Scientist: The target is a 4,5-dioxygenase from Gammaproteobacteria: MTFPKNIHENYHAHIYFDQPSAGVAKQLRQQVIEQFSLPVGNFNEKLVGPHLMWSFSITFTSSDFEALIAWLENHRQSFSVLVHALTGDDLKDHTDFAYWLGTPVELNLSGL

The starting nanobody is: QWQLVESGGGLVQAGGSLRLSCTASGFTIRISVMGWYRQTAGNEREWVAAIFNGGFISYADSVKGRFTISRDNAKNTVYLQMNSLKPEDTAVYYCAASDGYGFSTPEAIKYWGQGTPVTVSS

The two are predicted to dock like this:
């Protein structure tokens, strides 16, 4: 498991939660909105895309990478975070170009 | 040897109360969430209540207002106070812990207790 490296241009971060942790996840999402001027996705209380837990996303670029990743390490508590590149190759973006903060969550790669 | 040990189960009349305890012991591990699952006859285990290491608490809808989870960090112990018990609360109650914030499915649970039976008679 590899800690995120800033070797791409565009990224998503996905924060994973579930029903018991949804209240804490909303607090984290609000903190991201207040701290950064970055696009923050819907608070998904349902499975979307390849994600096998509930999640919300943050869209960012290489210019925000170090600040966002450092902030997430200090504030995510025990939430798992997927950081992946956006290169146009969805399968590689979720495999070779994917990094984890905390315990990895299983992904459904079959549709990628 | 690392383990979760439950106590406090038993037989109680409907409307009554029970208090379950779960003590964590053994090698040092990081526990991010502790709480309770239950399993009724013929069904899968379901989460009941969770307390997160930051103090946040969550309950399943079926027990909100009747059950209270609490923690004594000095004793590595989590409690479940069960009030206004109903026959449908009859189940084996399991202490559960995870090293991440997943708690909603058994697959997210890293450590399980042995289970303590609770029977609520009408």
């Amino acid at each position: 498991m590899t800690f995120p490296k800033n070797i791409h241009e565009n990224y998503h971060a996905h924060i994973y939660f579930d029903q018991p942790s949804a209240g804490v996840a909303k607090q984290l999402r609000q903190q991201v909105i207040e701290q950064f001027s970055l696009p923050v996705g819907n608070f998904n209380e349902k499975l979307v895309g390849p994600h096998l837990m509930w999640s919300f996303s943050i869209t960012f670029t290489s210019s925000d990478f170090e600040a966002l990743i450092a902030w997430l390490e200090n504030h995510r508590q025990s939430f798992s975070v997927l950081v992946h590149a956006l290169t146009g190759d969805d399968l590689k973006d979720h495999t070779d170009f994917a990094y984890w903060l905390g315990t990895p969550v299983e992904l459904n790669l079959s549709g990628l | 040897q690392w383990q979760l040990v439950e106590s406090g189960g038993g037989l109680v009349q409907a409307g009554g109360s029970l208090r379950l305890s779960c003590t964590a012991s053994g090698f040092t591990i990081r526990i991010s969430v502790m709480g309770w699952y239950r399993q009724t006859a013929g069904n899968e285990r379901e989460w009941v209540a969770a307390i997160f290491n930051g103090g946040f608490i969550s309950y399943a809808d079926s027990v909100k207002g009747r059950f209270t989870i609490s923690r004594d960090n000095a004793k590595n112990t989590v409690y479940l106070q069960m009030n206004s018990l109903k026959p449908e609360d009859t189940a084996v109650y399991y202490c559960a812990a995870s090293d991440g914030y997943g708690f909603s499915t058994p697959e997210a649970i890293k450590y399980w207790g042995q289970g303590t039976p609770v029977t609520v008679s009408s």

Colleague: All structures and binding outcomes here are computed, and none has been measured.

Scientist: Numbering sequentially along each chain, what does Asn53Asp do in the binder's CDR2?

Colleague: Predicted affinity increases, and this variant becomes the reference, the design that edits build on. Both side chains only graze the target's Ser78, so the contacts don't explain the gain.

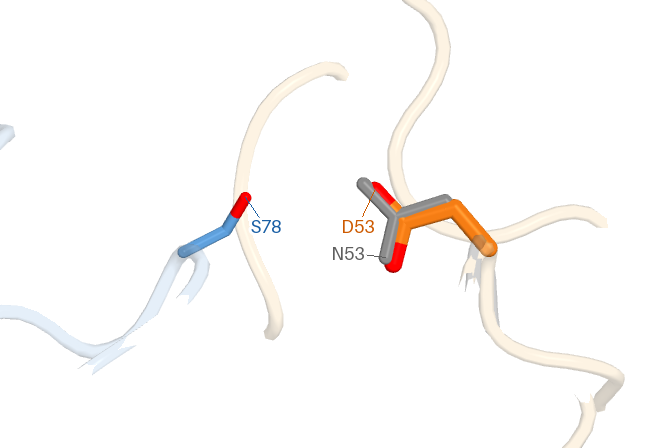
Asn53Asp beside target Ser78, with the old side chain gray, the new one orange and the target blue. Throughout, dashed lines are the polar contacts of just the one model drawn; the text goes by what most predictions agree on, which may be fewer bonds.

Scientist: And Ser58Tyr, also in CDR2?

Colleague: It is computed to be strongly unfavorable. Serine rests against target Pro20 and hydrogen-bonds to its backbone. With tyrosine there is no reliable model of the complex, perhaps because the ring doesn't fit.

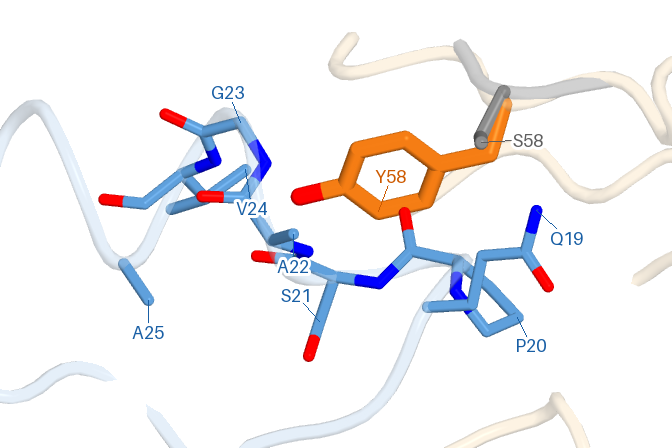
Ser58Tyr laid onto the earlier pose, with target Gln19 through Ala25.

Scientist: What about Ser104His in CDR3?

Colleague: Predicted binding is greatly reduced. Serine hydrogen-bonds to target Asp18 through both backbone and side chain, and lies against Pro20. The histidine variant cannot be placed with confidence, which suggests little room there.

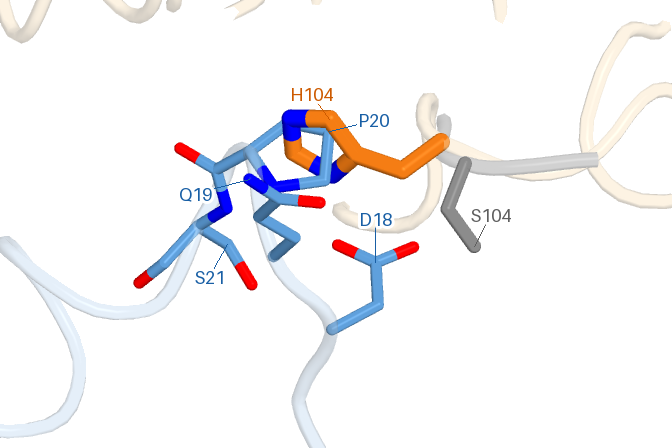
Ser104His laid onto the earlier pose, with target Asp18 through Ser21.

Scientist: How does Ser58Asp fare?

Colleague: It badly underperforms in silico, with no dependable binding arrangement. Aspartate is much smaller than tyrosine, but its carboxylate cannot donate a hydrogen bond to the target's Pro20 backbone, which may be the trouble.

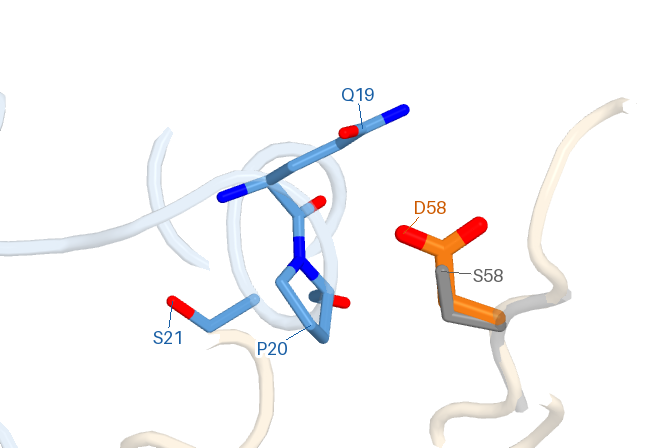
Ser58Asp laid onto the earlier pose, with target Gln19, Pro20 and Ser21.

Scientist: And Ser104Thr?

Colleague: Predicted affinity decreases sharply, and the binder's placement becomes uncertain. Threonine keeps a hydroxyl that could serve target Asp18, so I infer that even an added methyl disturbs the fit or the loop's shape.

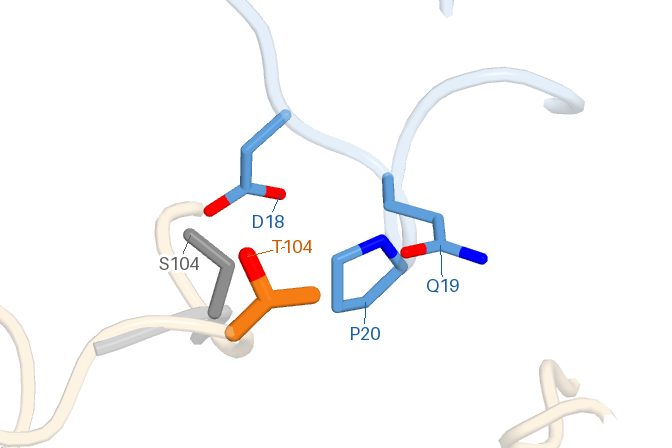
Ser104Thr laid onto the earlier pose, with target Asp18, Gln19 and Pro20.

Scientist: What happens with Gly100Asn and Gly102Leu together in CDR3?

Colleague: Predicted binding is improved, and both join the reference. Gly102 hardly reaches target Asp18, whereas leucine nestles against Phe17, Asp18 and Met53. Asn100 adds only faint contacts with target Ser80 and Thr103 to an existing one with Ser78. The binder's Tyr101 also gains a backbone hydrogen bond to target Ser21. Covering hydrophobic surface plausibly helps, but neither edit can be credited alone.

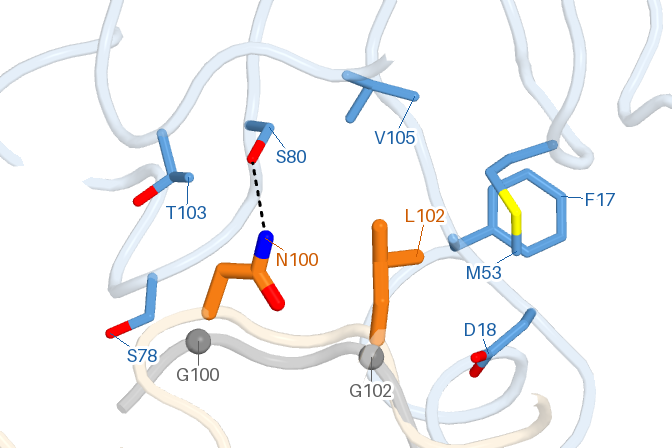
Gly100Asn and Gly102Leu, with target residues including Phe17, Asp18, Met53 and Ser78.

Scientist: What about Phe52Thr in CDR2, paired with Ser104Arg?

Colleague: The pair is predicted to be very harmful, leaving no trustworthy complex. It removes both a ring that lies against target Pro20 and Ser21 and the hydroxyl bonded to target Asp18. Arginine might seem to suit an aspartate, but its bulk could prevent that. Either edit could be responsible.

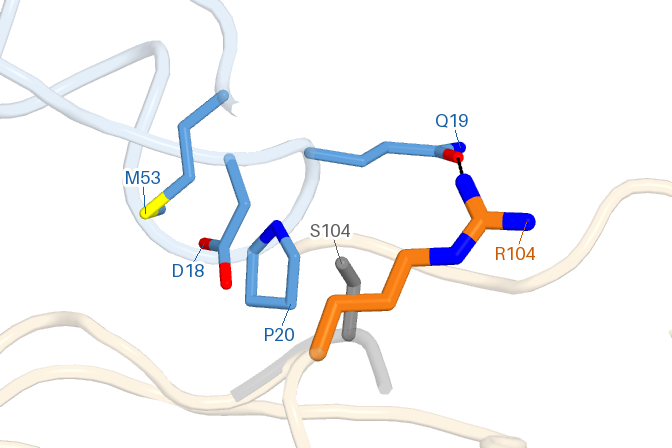
Ser104Arg, with target Asp18, Gln19, Pro20 and Met53.

Scientist: And Arg30Ser in CDR1?

Colleague: Predicted binding is essentially unchanged, so the reference keeps arginine. Arg30 hydrogen-bonds to target Ser78, while serine makes no lasting contact. That bond appears dispensable.

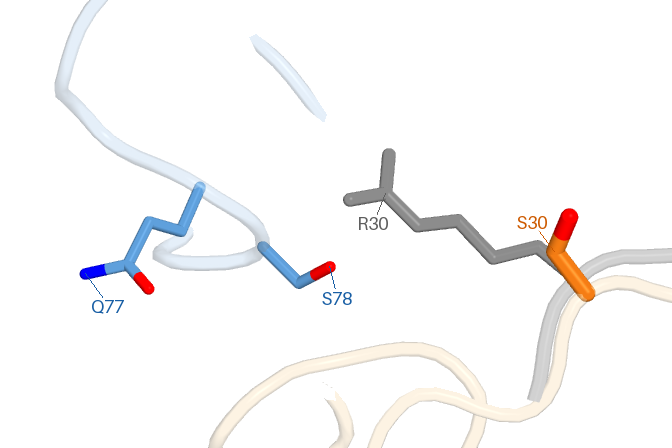
Arg30Ser, with target Gln77 and Ser78.

Scientist: What does Tyr101Phe do in CDR3?

Colleague: Predicted affinity decreases. The ring still sits against target Val24, Gln77, Ser78 and Phe79, and its backbone still bonds to Ser21 and Ser78. The hydrogen bond to target Gln77 disappears, suggesting that the tyrosine hydroxyl contributes.

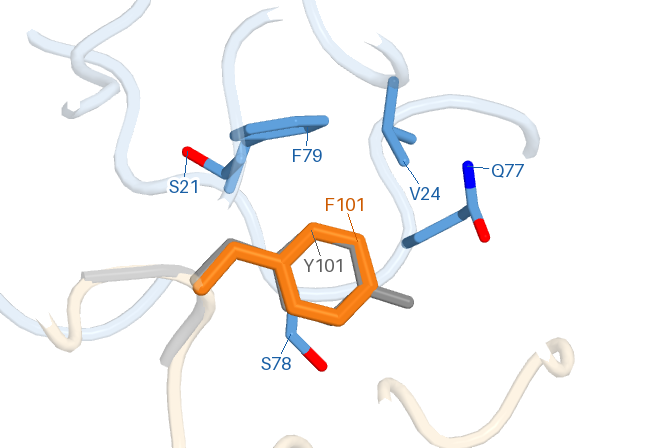
Tyr101Phe, with target Ser21, Val24, Gln77, Ser78 and Phe79.

Scientist: And Ala108Leu, further along CDR3?

Colleague: It outperforms the reference in silico and is carried forward. Alanine has no persistent target contact, while leucine just reaches the target's Met53. A little hydrophobic contact may help, though so light a touch is a thin explanation.

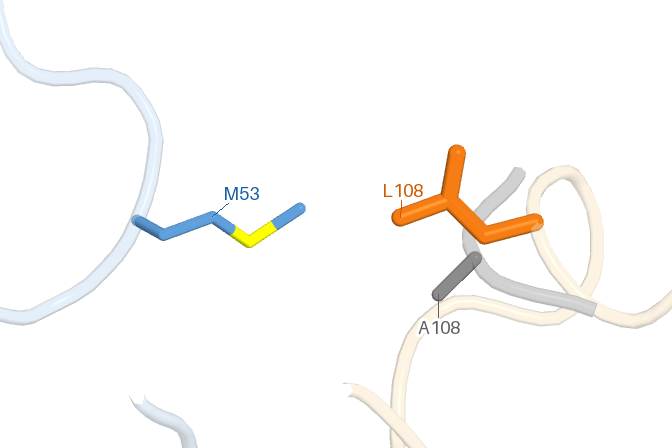
Ala108Leu, with target Met53.

Scientist: How about Ser32Gln in CDR1, together with Ser104Asp?

Colleague: The combination is computed to be highly unfavorable, and no convincing bound structure emerges. In the reference, Ser32 hydrogen-bonds to target Ser78, and Ser104 to target Asp18. Glutamine may be too long, and the new aspartate may repel Asp18, but their effects can't be separated.

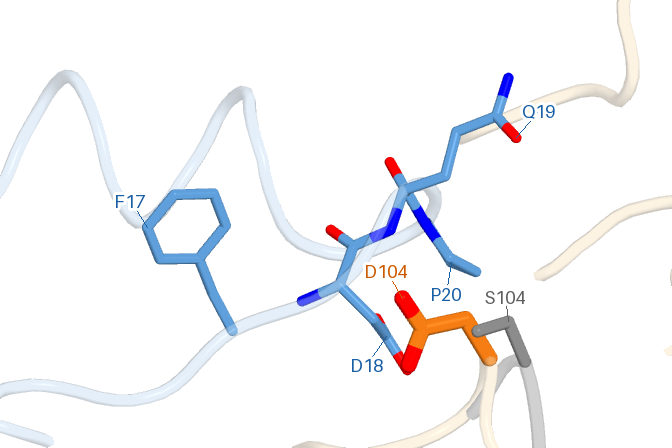
Ser104Asp laid onto the earlier pose, with target Phe17 through Pro20.

Scientist: What does Leu102Arg do?

Colleague: Predicted binding is reduced. Arginine keeps contact with target Met53, reaches Val105 and hydrogen-bonds to the backbone of Pro104, but gives up Phe17 and Asp18. The binder's Tyr101 also loses its bond to target Ser21. The new contacts apparently don't make up for leucine's fit.

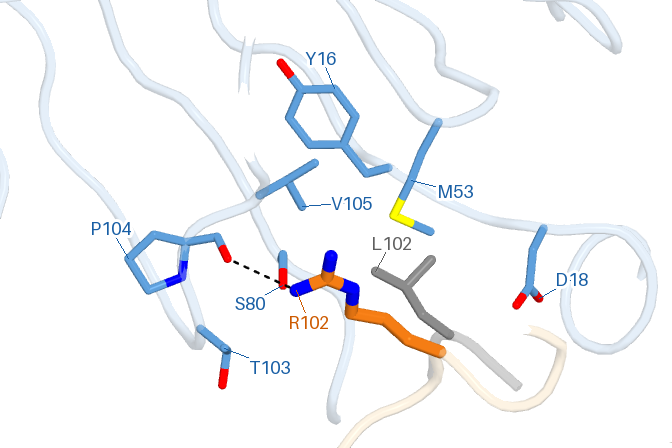
Leu102Arg, with target residues including Asp18, Met53, Pro104 and Val105.

Scientist: And Ser32Lys?

Colleague: It underperforms in silico by a wide margin. Lysine leans against target Ser78 without serine's hydrogen bond, and the binder's Leu102 loses contact with target Asp18. A long side chain here may shift the wider interface.

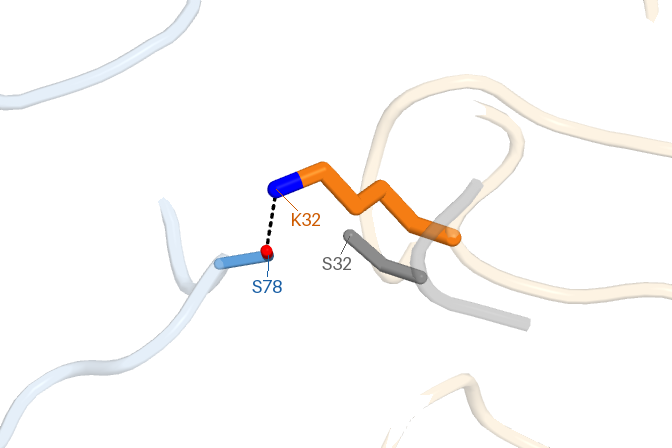
Ser32Lys, with target Ser78.

Scientist: What about Ser58Ile?

Colleague: Predicted affinity decreases steeply, and the binding geometry is unresolved. Isoleucine has no hydroxyl to offer the target's Pro20 backbone. Taken with tyrosine and aspartate, it points to a need for a small hydrogen-bond donor.

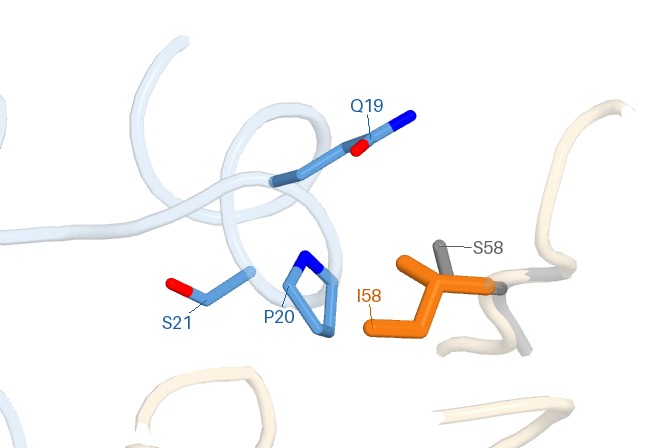
Ser58Ile laid onto the earlier pose, with target Gln19, Pro20 and Ser21.

Scientist: How does Phe52Asn fare?

Colleague: It is predicted to be harmful. Phenylalanine covers target Pro20 and Ser21, whereas asparagine only brushes Val24, and the bond from binder Tyr101 to target Ser21 is lost. Aromatic rings often sit well against proline, and a small amide probably can't replace that surface.

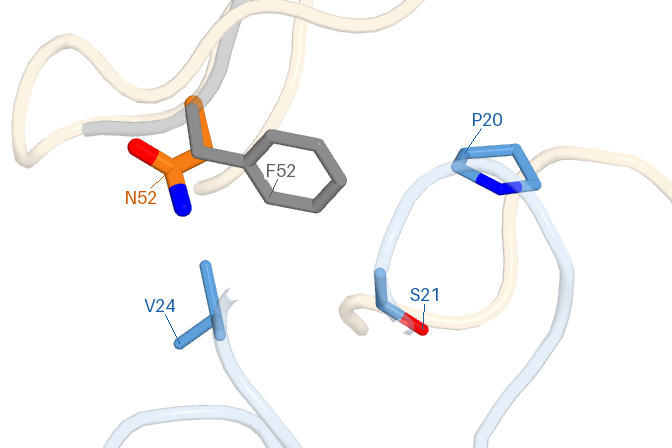
Phe52Asn, with target Pro20, Ser21 and Val24.

Scientist: And Phe103Leu in CDR3?

Colleague: This variant underperforms in silico. Leucine keeps the backbone bond to target Asp18 and the contact with Pro20, and binder Phe52 now reaches target Val24. However, binder Ser32 loses its bond to target Ser78, while target Asp18 loses the binder's Leu102 contact and Ser104 side-chain bond. The ring may help hold the surrounding residues in position.

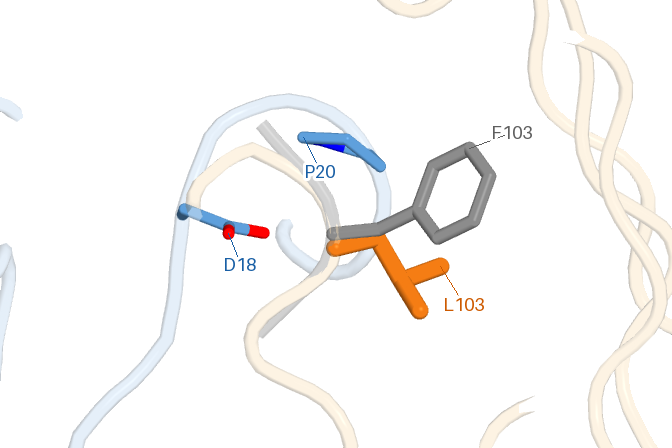
Phe103Leu, with target Asp18 and Pro20.

Scientist: What about Ile29Val in CDR1 with Leu108Arg?

Colleague: Together they are predicted to be harmless, with about the same result, so the reference stays. Neither residue at 29 holds a target contact, and 108 trades a glancing contact with target Met53 for one with Val105. That hints that 108 needn't be hydrophobic.

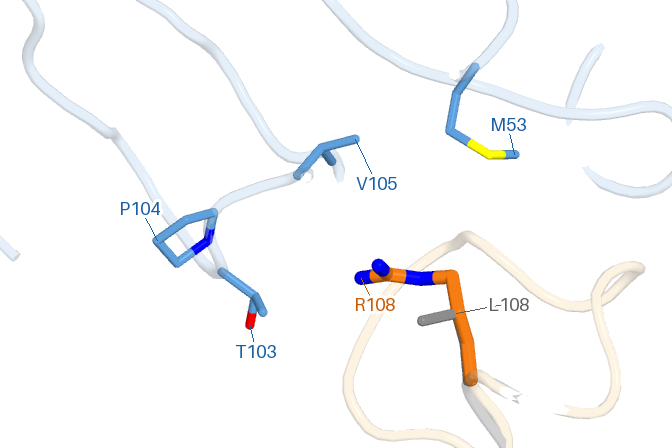
Leu108Arg, with target Met53, Thr103, Pro104 and Val105.

Scientist: And Phe103Ser?

Colleague: Predicted binding is severely reduced, and the complex can't be modelled reliably. Serine could in principle keep the backbone bond to target Asp18, but offers Pro20 little surface. Alongside leucine's milder loss, this suggests that hydrophobic bulk matters.

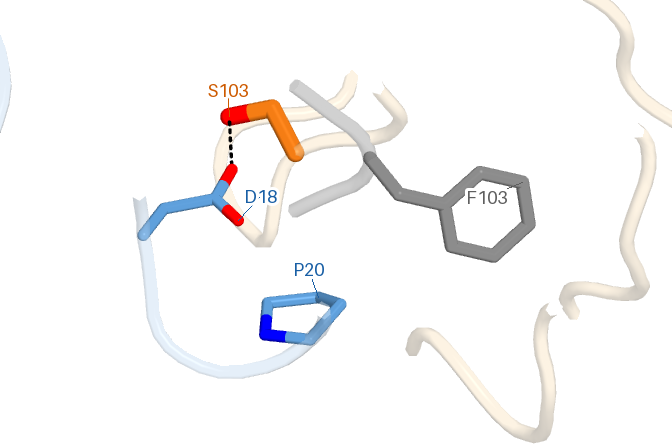
Phe103Ser laid onto the earlier pose, with target Asp18 and Pro20.

Scientist: Which design is best overall?

Colleague: The one carrying Asn53Asp, Gly100Asn, Gly102Leu and Ala108Leu, which far outperforms the start in silico and has a confidently predicted interface: QWQLVESGGGLVQAGGSLRLSCTASGFTIRISVMGWYRQTAGNEREWVAAIFDGGFISYADSVKGRFTISRDNAKNTVYLQMNSLKPEDTAVYYCAASDNYLFSTPELIKYWGQGTPVTVSS

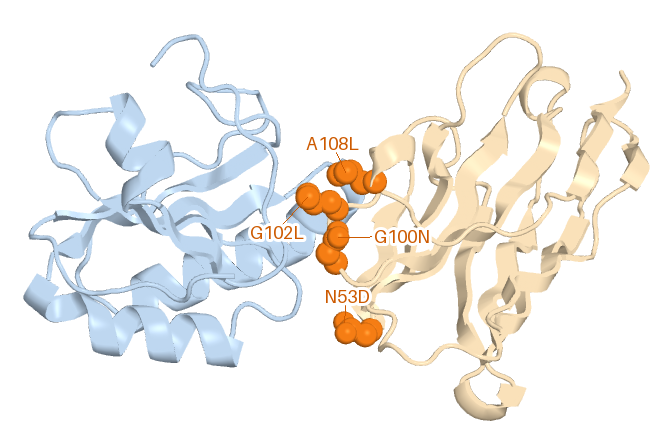
The final complex, with the target pale blue, the binder pale orange and side chains that differ from the start as orange spheres.

Scientist: So what does this target want from a binder?

Colleague: The predictions favor aromatic rings around the target's Gln19 to Val24 stretch. The binder's Phe52 and Phe103 both meet Pro20 there, and do better than their smaller replacements. Framework Trp47 and CDR2 Phe56 also cover that stretch, though no variant tests them.

They also favor small hydrogen-bond donors: binder serines at 32, 58 and 104, facing the target's Ser78, Pro20 backbone and Asp18, respectively. In CDR3, Tyr101 supplies both a ring and a hydroxyl for target Gln77, and leucine suits position 102, against target Phe17 and Met53. The binder's Asp53, Asn100 and Leu108 belong to the favored design, though they make little contact.

On these predictions, avoid enlarging or charging the three serines, removing the rings at 52 and 103, dropping the hydroxyl at 101, or putting arginine at 102. Binder positions 29, 30 and 108 appear more tolerant.